Interviewer: The binder, an antibody Fv, covers a surface of helices, strands and loops on a DUF5678 domain-containing protein from a Chloroflexota bacterium. Each chain is numbered sequentially.

The target is: MQTIVVEPKVFEDLQREAQSQARNVNELVNETLANYLKARRHERIQDEIRAYIALHAKLKEKYLGEWVAIYEHQLVDHDPETINLYRRVRAKYGNAPVLIRQVEPEPDSIIWVRTPSTGKIVLIA

The starting heavy and light chains are: VH: QVQLQQSGTELMRPGASVKISCKAFGYTSTDYYINWMKQRPGQGLDWIGYIRLSSGVKTNNRKFKGKATLTVDRSSSTAYMELSSLTSEDSAVYYCARGEYYDLYSDYWGQGTLVTVSA VL: DIVLTQSPTYLAVSLGQRATISCRASESVDFNGDTYMHWYQQKPGQPPKLLIYRASNLQSGIPARFSGSGSRTDFTLTINPVETDDVATYYCQQNVLFHATFGSGTKLEIK

In silico complex, binder last:
Amino acid sequence: MQTIVVEPKVFEDLQREAQSQARNVNELVNETLANYLKARRHERIQDEIRAYIALHAKLKEKYLGEWVAIYEHQLVDHDPETINLYRRVRAKYGNAPVLIRQVEPEPDSIIWVRTPSTGKIVLIA
Amino acid sequence: QVQLQQSGTELMRPGASVKISCKAFGYTSTDYYINWMKQRPGQGLDWIGYIRLSSGVKTNNRKFKGKATLTVDRSSSTAYMELSSLTSEDSAVYYCARGEYYDLYSDYWGQGTLVTVSA
Amino acid sequence: DIVLTQSPTYLAVSLGQRATISCRASESVDFNGDTYMHWYQQKPGQPPKLLIYRASNLQSGIPARFSGSGSRTDFTLTINPVETDDVATYYCQQNVLFHATFGSGTKLEIK
């Protein structure tokens, strides 16, 4: 069991919020923190996707159709078979945010869709 | 509504090859993964592989390497699976199913294609 | 390959009761904060139908009496209450990193 210190004002506000939702304050806090950490992990993976895009020309030359692992903006491993790569990545990096993906002819990992005249572009693989 | 239409029943002899089609309707994006599954009568499901419709990039289950060849025709939104060197062990219903980019599960399935291999 | 072990193989449940089906993976199917375990229903002569995706998300058009839970290696499909329309075979499936395997199936019957 781990403990953290919460300032009295923040704790009081959390208790009021939990009560307004008819929930236990511990449940509210743990769920909120879990959601925050999940969002932070997804943000780190987006950064690795940008690194993959930057590396794509070089990756395509050697590893087209293979699987690559990108971590801290660098190629750290590759394998023709995703399960072998996955096992090595899990063994070496644990739960760290490692991008694993197949090297495609084009650099995107998300599908591009046309947006309204607002100019916003959404990547969809 | 997305629909996958597979080609019809195939009655084949040992040693022959057969090519099964899977055509997508009702969805405007061509960027799917098409999964292929094998199911022998009264048995469970074996994943054969997938192919990305937009790029032709694919992965096969090692158990089907050399047996199944996956291809796509982007212009007709059709995926194909060719089974070579047929034996009685290849007699099964074969399914194609759509895998979306963000959700790598099969949400829409074709009706299945029965392949029967007999002497 | 990640092996999925389903239990029980056969399940007989009284109409209106709860059915619980387990799926255990030989390796974690959680990766980068997501869970890659899914559940399908298959009736004789029909293709499988997706019930639950990513462990706990109910597919559109599936009755709320179906639910899923679990993470990493241990997963559960729950049907509550069981209705006659639920007589079918149920499969779990993982596809972490685009490498899919299926459980051997659980046949549900009304008793």

What lies on that surface?

Designer: The light chain covers the target's helical residues Lys38, Tyr86 and Arg90 and reaches Ile100 on a strand. The heavy chain meets Trp67, Gln102 and Glu104. All structures and binding outcomes here are computational estimates, and none has been measured.

Interviewer: Is phenylalanine in place of heavy Tyr101 expected to increase affinity?

Designer: No change is expected. This CDR-H3 tyrosine has no consistent target contact. Phenylalanine, lacking the hydroxyl, rests against the target's Leu123, apparently to little benefit.

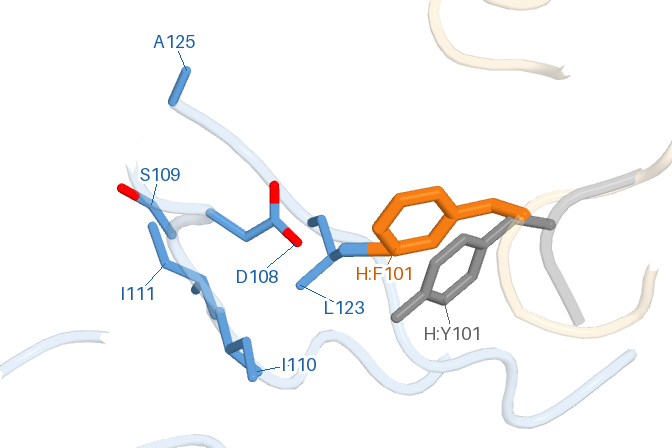
Phenylalanine in place of heavy Tyr101 near the target's Ile111 and Leu123, with the old side chain gray, the new one orange and target residues blue. Here and below, any dashes link polar atoms that lie close in one sampled model; only those that persist from model to model count as bonds in the text.

Interviewer: How would binding shift with tyrosine in place of heavy Lys58?

Designer: It would probably not shift. Both residues hydrogen-bond to the target's Gln102 through their backbone in CDR-H2. Elsewhere, heavy Tyr33 gains a hydrogen bond to the target's Glu104, while contacts with its Glu81 and Ile83 disappear.

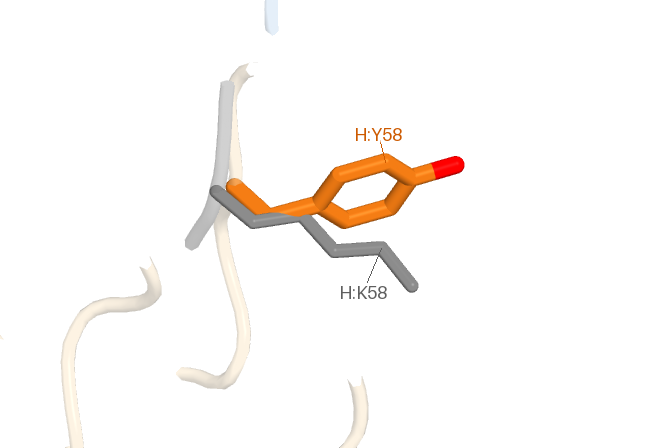
Tyrosine in place of heavy Lys58, with no target residue close enough to draw.

Interviewer: Does leucine in place of light Glu27 tend to improve or spoil binding?

Designer: The prediction suggests neither. This CDR-L1 position trades a salt bridge with the target's Arg87 for packing against Tyr86, and heavy Tyr102 gains a hydrogen bond to the target's Arg101. The gains and loss may cancel.

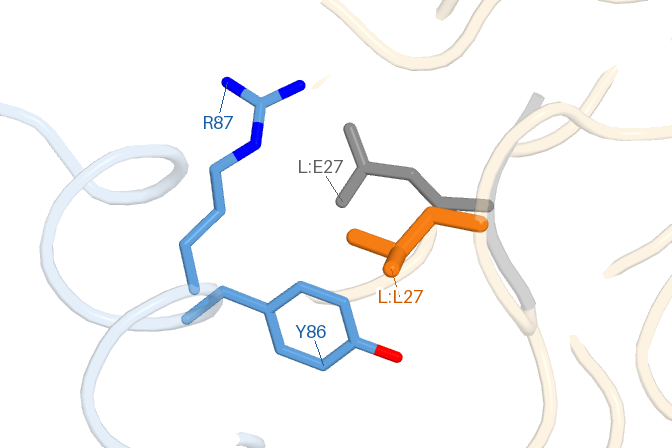
Leucine in place of light Glu27, beside the target's Tyr86 and Arg87.

Interviewer: Should threonine in place of light Asp34 raise affinity?

Designer: No, a large decrease is expected. The CDR-L1 aspartate forms a salt bridge with the target's Lys38 and a hydrogen bond with His42. Neutral threonine cannot form that bridge, a plausible cause, but the mutant's placement is too uncertain to read its contacts.

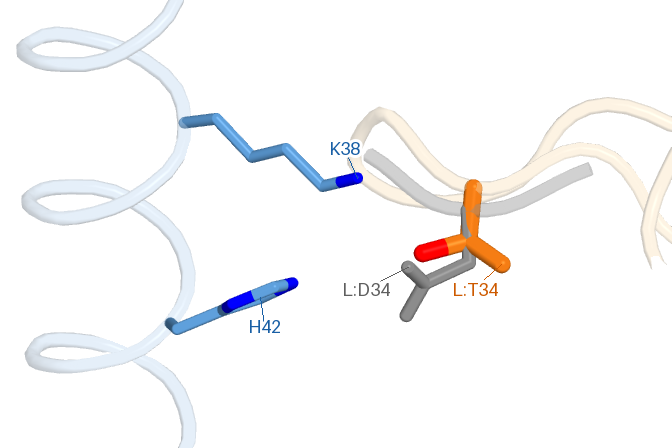
Threonine in place of light Asp34, overlaid on the earlier design's pose beside the target's Lys38 and His42.

Interviewer: What would glycine in place of light Ser28 do to binding?

Designer: It would probably stay the same. This CDR-L1 residue hydrogen-bonds to the target's Tyr86 through its backbone, which glycine does too.

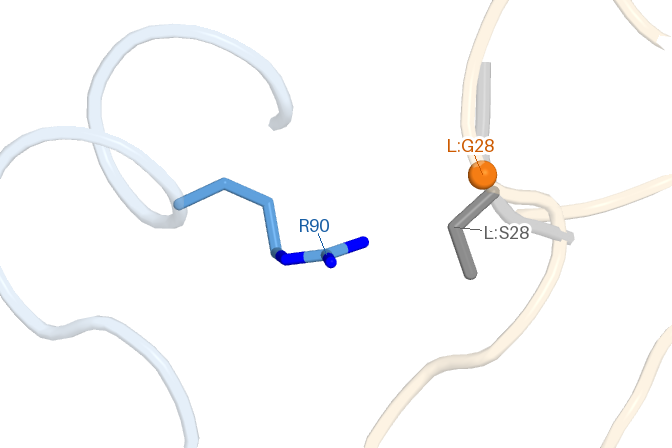
Glycine in place of light Ser28, near the target's Arg90.

Interviewer: Does glutamate in place of light Asp34 help or hurt?

Designer: Neither, by prediction. Glutamate is one carbon longer but keeps the negative charge, the salt bridge to the target's Lys38 and the hydrogen bond to His42. Extra length seems tolerable here.

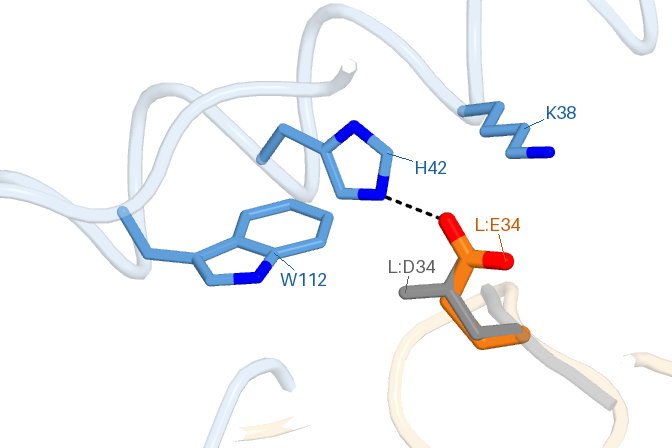
Glutamate in place of light Asp34, with the target's Lys38, His42 and Trp112.

Interviewer: Is histidine in place of heavy Arg52 expected to increase affinity?

Designer: No, a decrease is expected. The CDR-H2 arginine lies against the target's Glu104 and forms a salt bridge with it. Shorter, mostly neutral histidine only grazes that residue. Heavy Ser55 also loses its hydrogen bond to Glu104, and light Asp34 its bond to the target's His42. Arginine's pairing seems worth having a like charge, the target's Arg101, nearby.

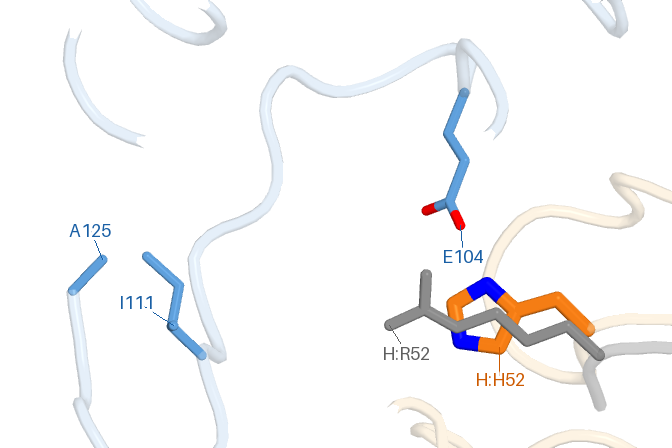
Histidine in place of heavy Arg52, with the target's Glu104, Ile111 and Ala125.

Interviewer: How would binding respond to glutamate in place of light Asp30?

Designer: It would probably not move. This CDR-L1 position hydrogen-bonds to the target's Arg90 through its backbone, and the longer side chain leaves that intact.

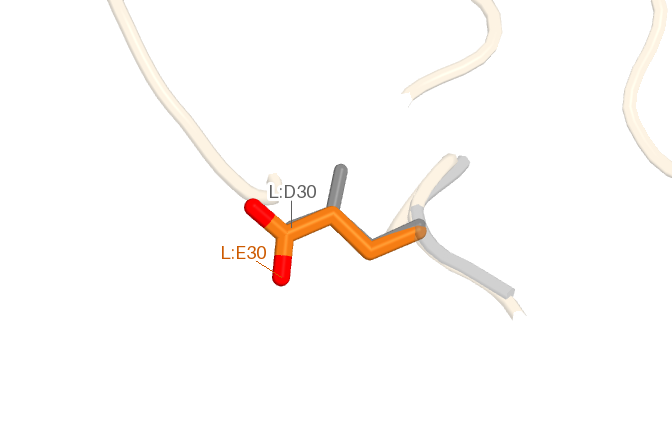
Glutamate in place of light Asp30, with no target residue near enough to show.

Interviewer: Does leucine in place of heavy Tyr101 tend to improve or spoil binding?

Designer: It seems to do neither in the model. Leucine settles against the target's Trp112, where tyrosine has no lasting contact. As with phenylalanine, a new hydrophobic contact alone appears insufficient.

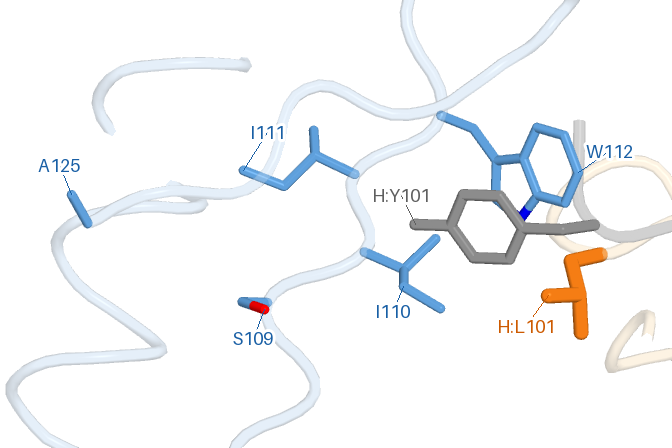
Leucine in place of heavy Tyr101, near the target's Ile110, Ile111 and Trp112.

Interviewer: Would you expect higher affinity with glutamine in place of light Asp34?

Designer: No, lower affinity is expected. This mutant cannot be placed reliably, so its contacts are unknown. Glutamine resembles the tolerated glutamate but is neutral, like threonine. Together they suggest that negative charge facing the target's Lys38 is what matters here.

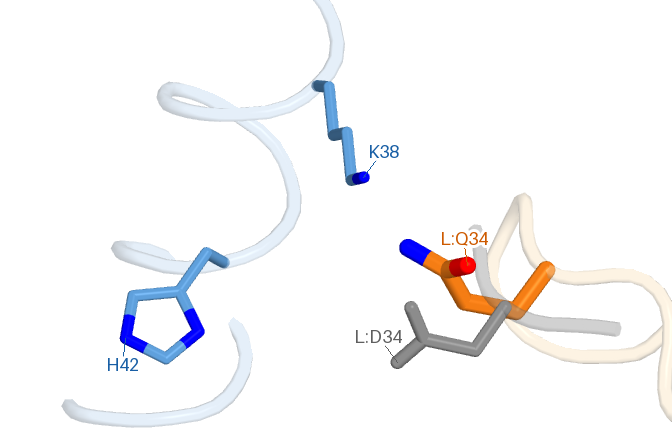
Glutamine in place of light Asp34, with the target's Lys38 and His42.

Interviewer: How would binding shift with arginine in place of heavy Tyr102?

Designer: Probably not at all. This CDR-H3 tyrosine has no persistent contact, and arginine merely brushes the target's Leu123. The best design so far is still the starting one.

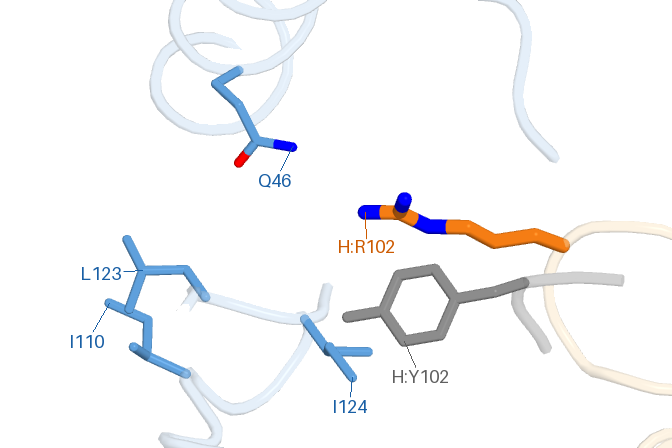
Arginine in place of heavy Tyr102, near the target's Gln46, Ile110 and Leu123.

Interviewer: Does serine in place of heavy Val57 help or harm binding?

Designer: It is predicted to help. Valine in CDR-H2 presses against the target's Gln102, Glu104 and Pro105. Serine instead hydrogen-bonds to Glu104, and a hydroxyl plausibly suits that acidic neighbor better.

Elsewhere, heavy Tyr102 meets the target's Ile121, light Tyr53 meets Lys120, and light Arg54 hydrogen-bonds to the Gly119 backbone, though light Phe31 leaves Arg90. These changes may contribute too. Serine carries forward in the best design so far.

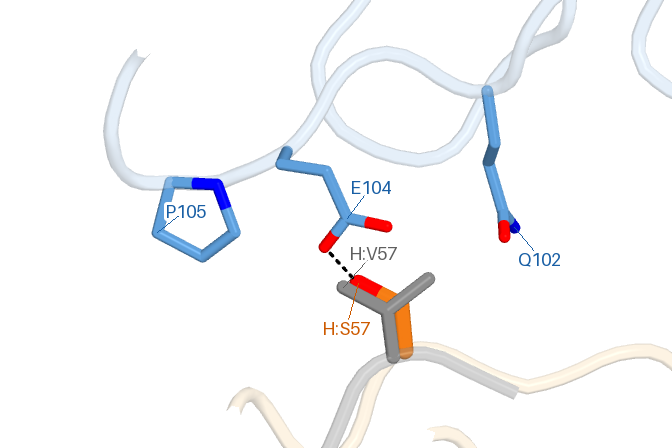
Serine in place of heavy Val57, beside the target's Gln102, Glu104 and Pro105.

Interviewer: On that design, is valine in place of heavy Tyr102 expected to increase affinity?

Designer: No change is expected. Tyrosine now lies against the target's Trp112 and Ile121, with a backbone hydrogen bond to Arg114. Valine loses the bond but keeps both hydrophobic contacts, so the ring seems dispensable.

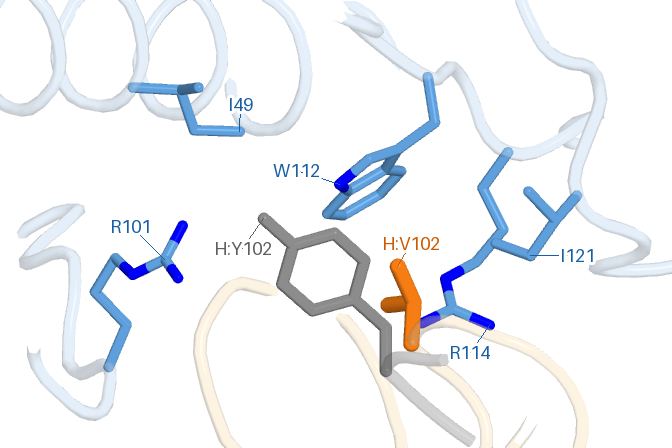
Valine in place of heavy Tyr102, with the target's Trp112, Arg114 and Ile121.

Interviewer: Which way would binding go with aspartate in place of heavy Tyr101?

Designer: It would likely weaken. With heavy Ser57 present, this tyrosine hydrogen-bonds to the target's Arg101 and Asp108 and rests on Trp112. Aspartate only skims Ile111, and the binder shifts. Light Phe31 regains the target's Arg90, but salt bridges to Asp108 and Arg114 are lost, as is packing on Ile121. A small acid near Asp108 may be unwelcome, although the tolerated phenylalanine and leucine belong to the earlier design, which limits comparison.

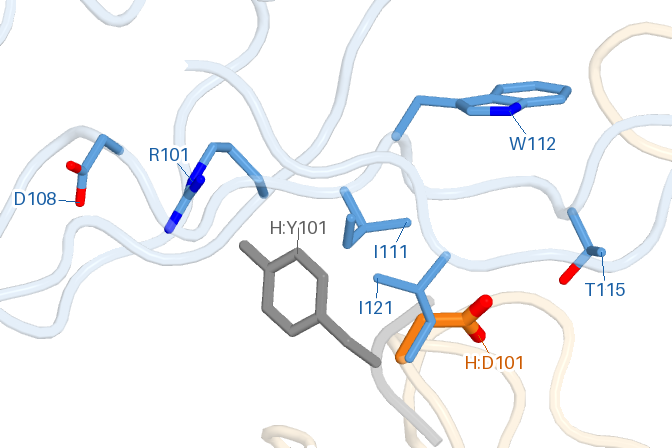
Aspartate in place of heavy Tyr101, with the target's Arg101, Asp108, Ile111 and Trp112.

Interviewer: Does serine in place of light Leu97 tend to improve or spoil binding?

Designer: It tends to improve predicted binding. This CDR-L3 position keeps its backbone hydrogen bond to the target's Thr82 and its packing against Tyr86, but gives up Ile100. Light Phe31 returns to the target's Arg90, and light Asp34 rests against His42. Less bulk may let neighboring residues settle, though the contacts alone don't establish why. Both serines are now in the best design so far.

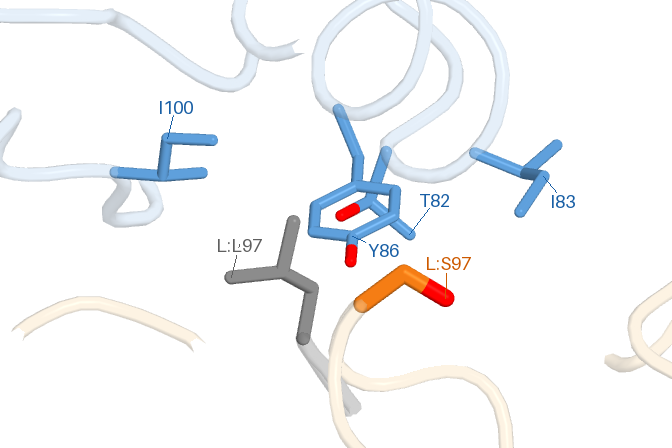
Serine in place of light Leu97, with the target's Thr82, Ile83, Tyr86 and Ile100.

Interviewer: Is methionine in place of light Phe31 expected to raise affinity?

Designer: No, a decrease is expected. The CDR-L1 ring fits against the target's Tyr86, Arg90 and Ile100, while methionine misses Arg90. Light Asp34 recovers its salt bridge to the target's Lys38, but other contacts with Asp108, Arg114 and Lys120 vanish. A flat, rigid ring probably fills this site better than a flexible chain.

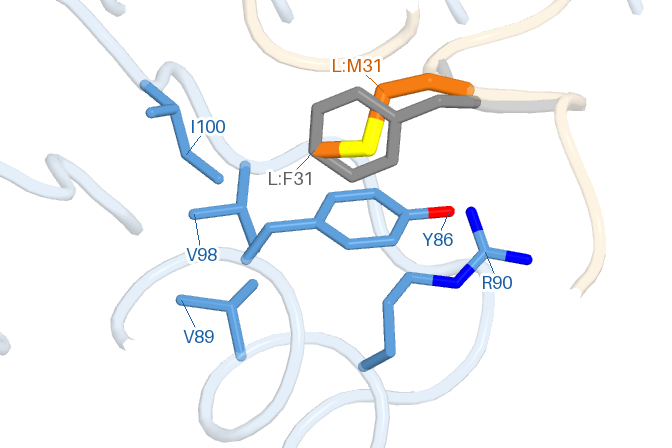
Methionine in place of light Phe31, among the target's Tyr86, Arg90 and Ile100.

Interviewer: How would binding shift with leucine in place of light Gly33?

Designer: It would probably strengthen. This CDR-L1 glycine scarcely reaches the target's Lys38, Arg41 and His42. Leucine packs against Leu37, Lys38 and Arg41, plausibly using the carbon-rich stems of those two charged residues. Light Asn32 adds packing and a hydrogen bond to Arg41. Heavy Tyr101 loses packing with the target's Asp108, and light Asp34 with His42 and Arg114. Leucine is kept.

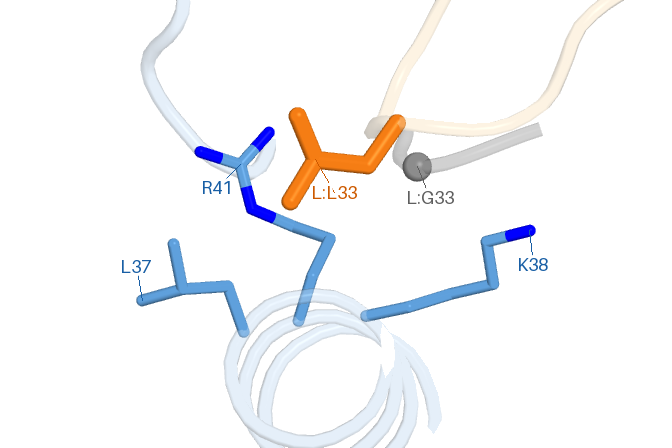
Leucine in place of light Gly33, beside the target's Leu37, Lys38 and Arg41.

Interviewer: Which design is best overall?

Designer: The one combining heavy Ser57, light Ser97 and light Leu33. It is predicted to bind far better than the start, with moderate confidence in the modelled interface.

Its sequences are: VH: QVQLQQSGTELMRPGASVKISCKAFGYTSTDYYINWMKQRPGQGLDWIGYIRLSSGSKTNNRKFKGKATLTVDRSSSTAYMELSSLTSEDSAVYYCARGEYYDLYSDYWGQGTLVTVSA VL: DIVLTQSPTYLAVSLGQRATISCRASESVDFNLDTYMHWYQQKPGQPPKLLIYRASNLQSGIPARFSGSGSRTDFTLTINPVETDDVATYYCQQNVSFHATFGSGTKLEIK

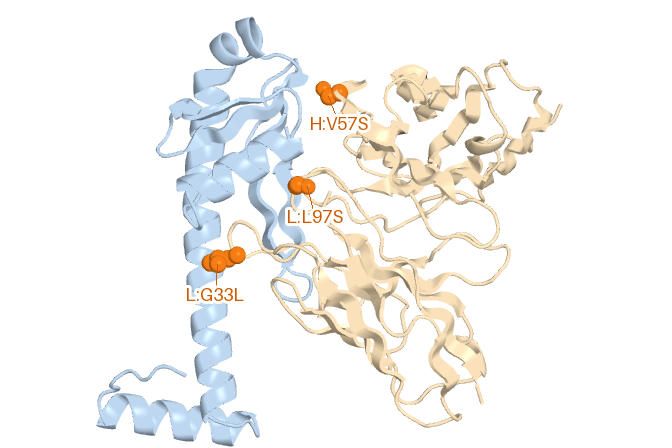
The final complex, with the target pale blue, the binder pale orange and side chains differing from the start as orange spheres.

Interviewer: What does this target want from a binder?

Designer: The predictions favor polar partners around the target's Glu104: heavy Arg52 for a salt bridge, and heavy Ser55 and Ser57 for hydrogen bonds. They favor an aromatic ring at light 31 against the target's Tyr86, Arg90 and Ile100, a small serine at light 97, and a hydrophobic leucine at light 33 against the helix bearing Leu37. Heavy Tyr101 offers hydrogen bonds to the target's Arg101 and Asp108. Light 28, light 30 and heavy 58 bond through their backbones and tolerate the replacements tried.

They disfavor histidine at heavy 52, aspartate at heavy 101 and methionine at light 31. They also argue against removing the negative charge at light 34, although that evidence comes from the starting design, and its salt bridge to the target's Lys38 is not evident in the final model.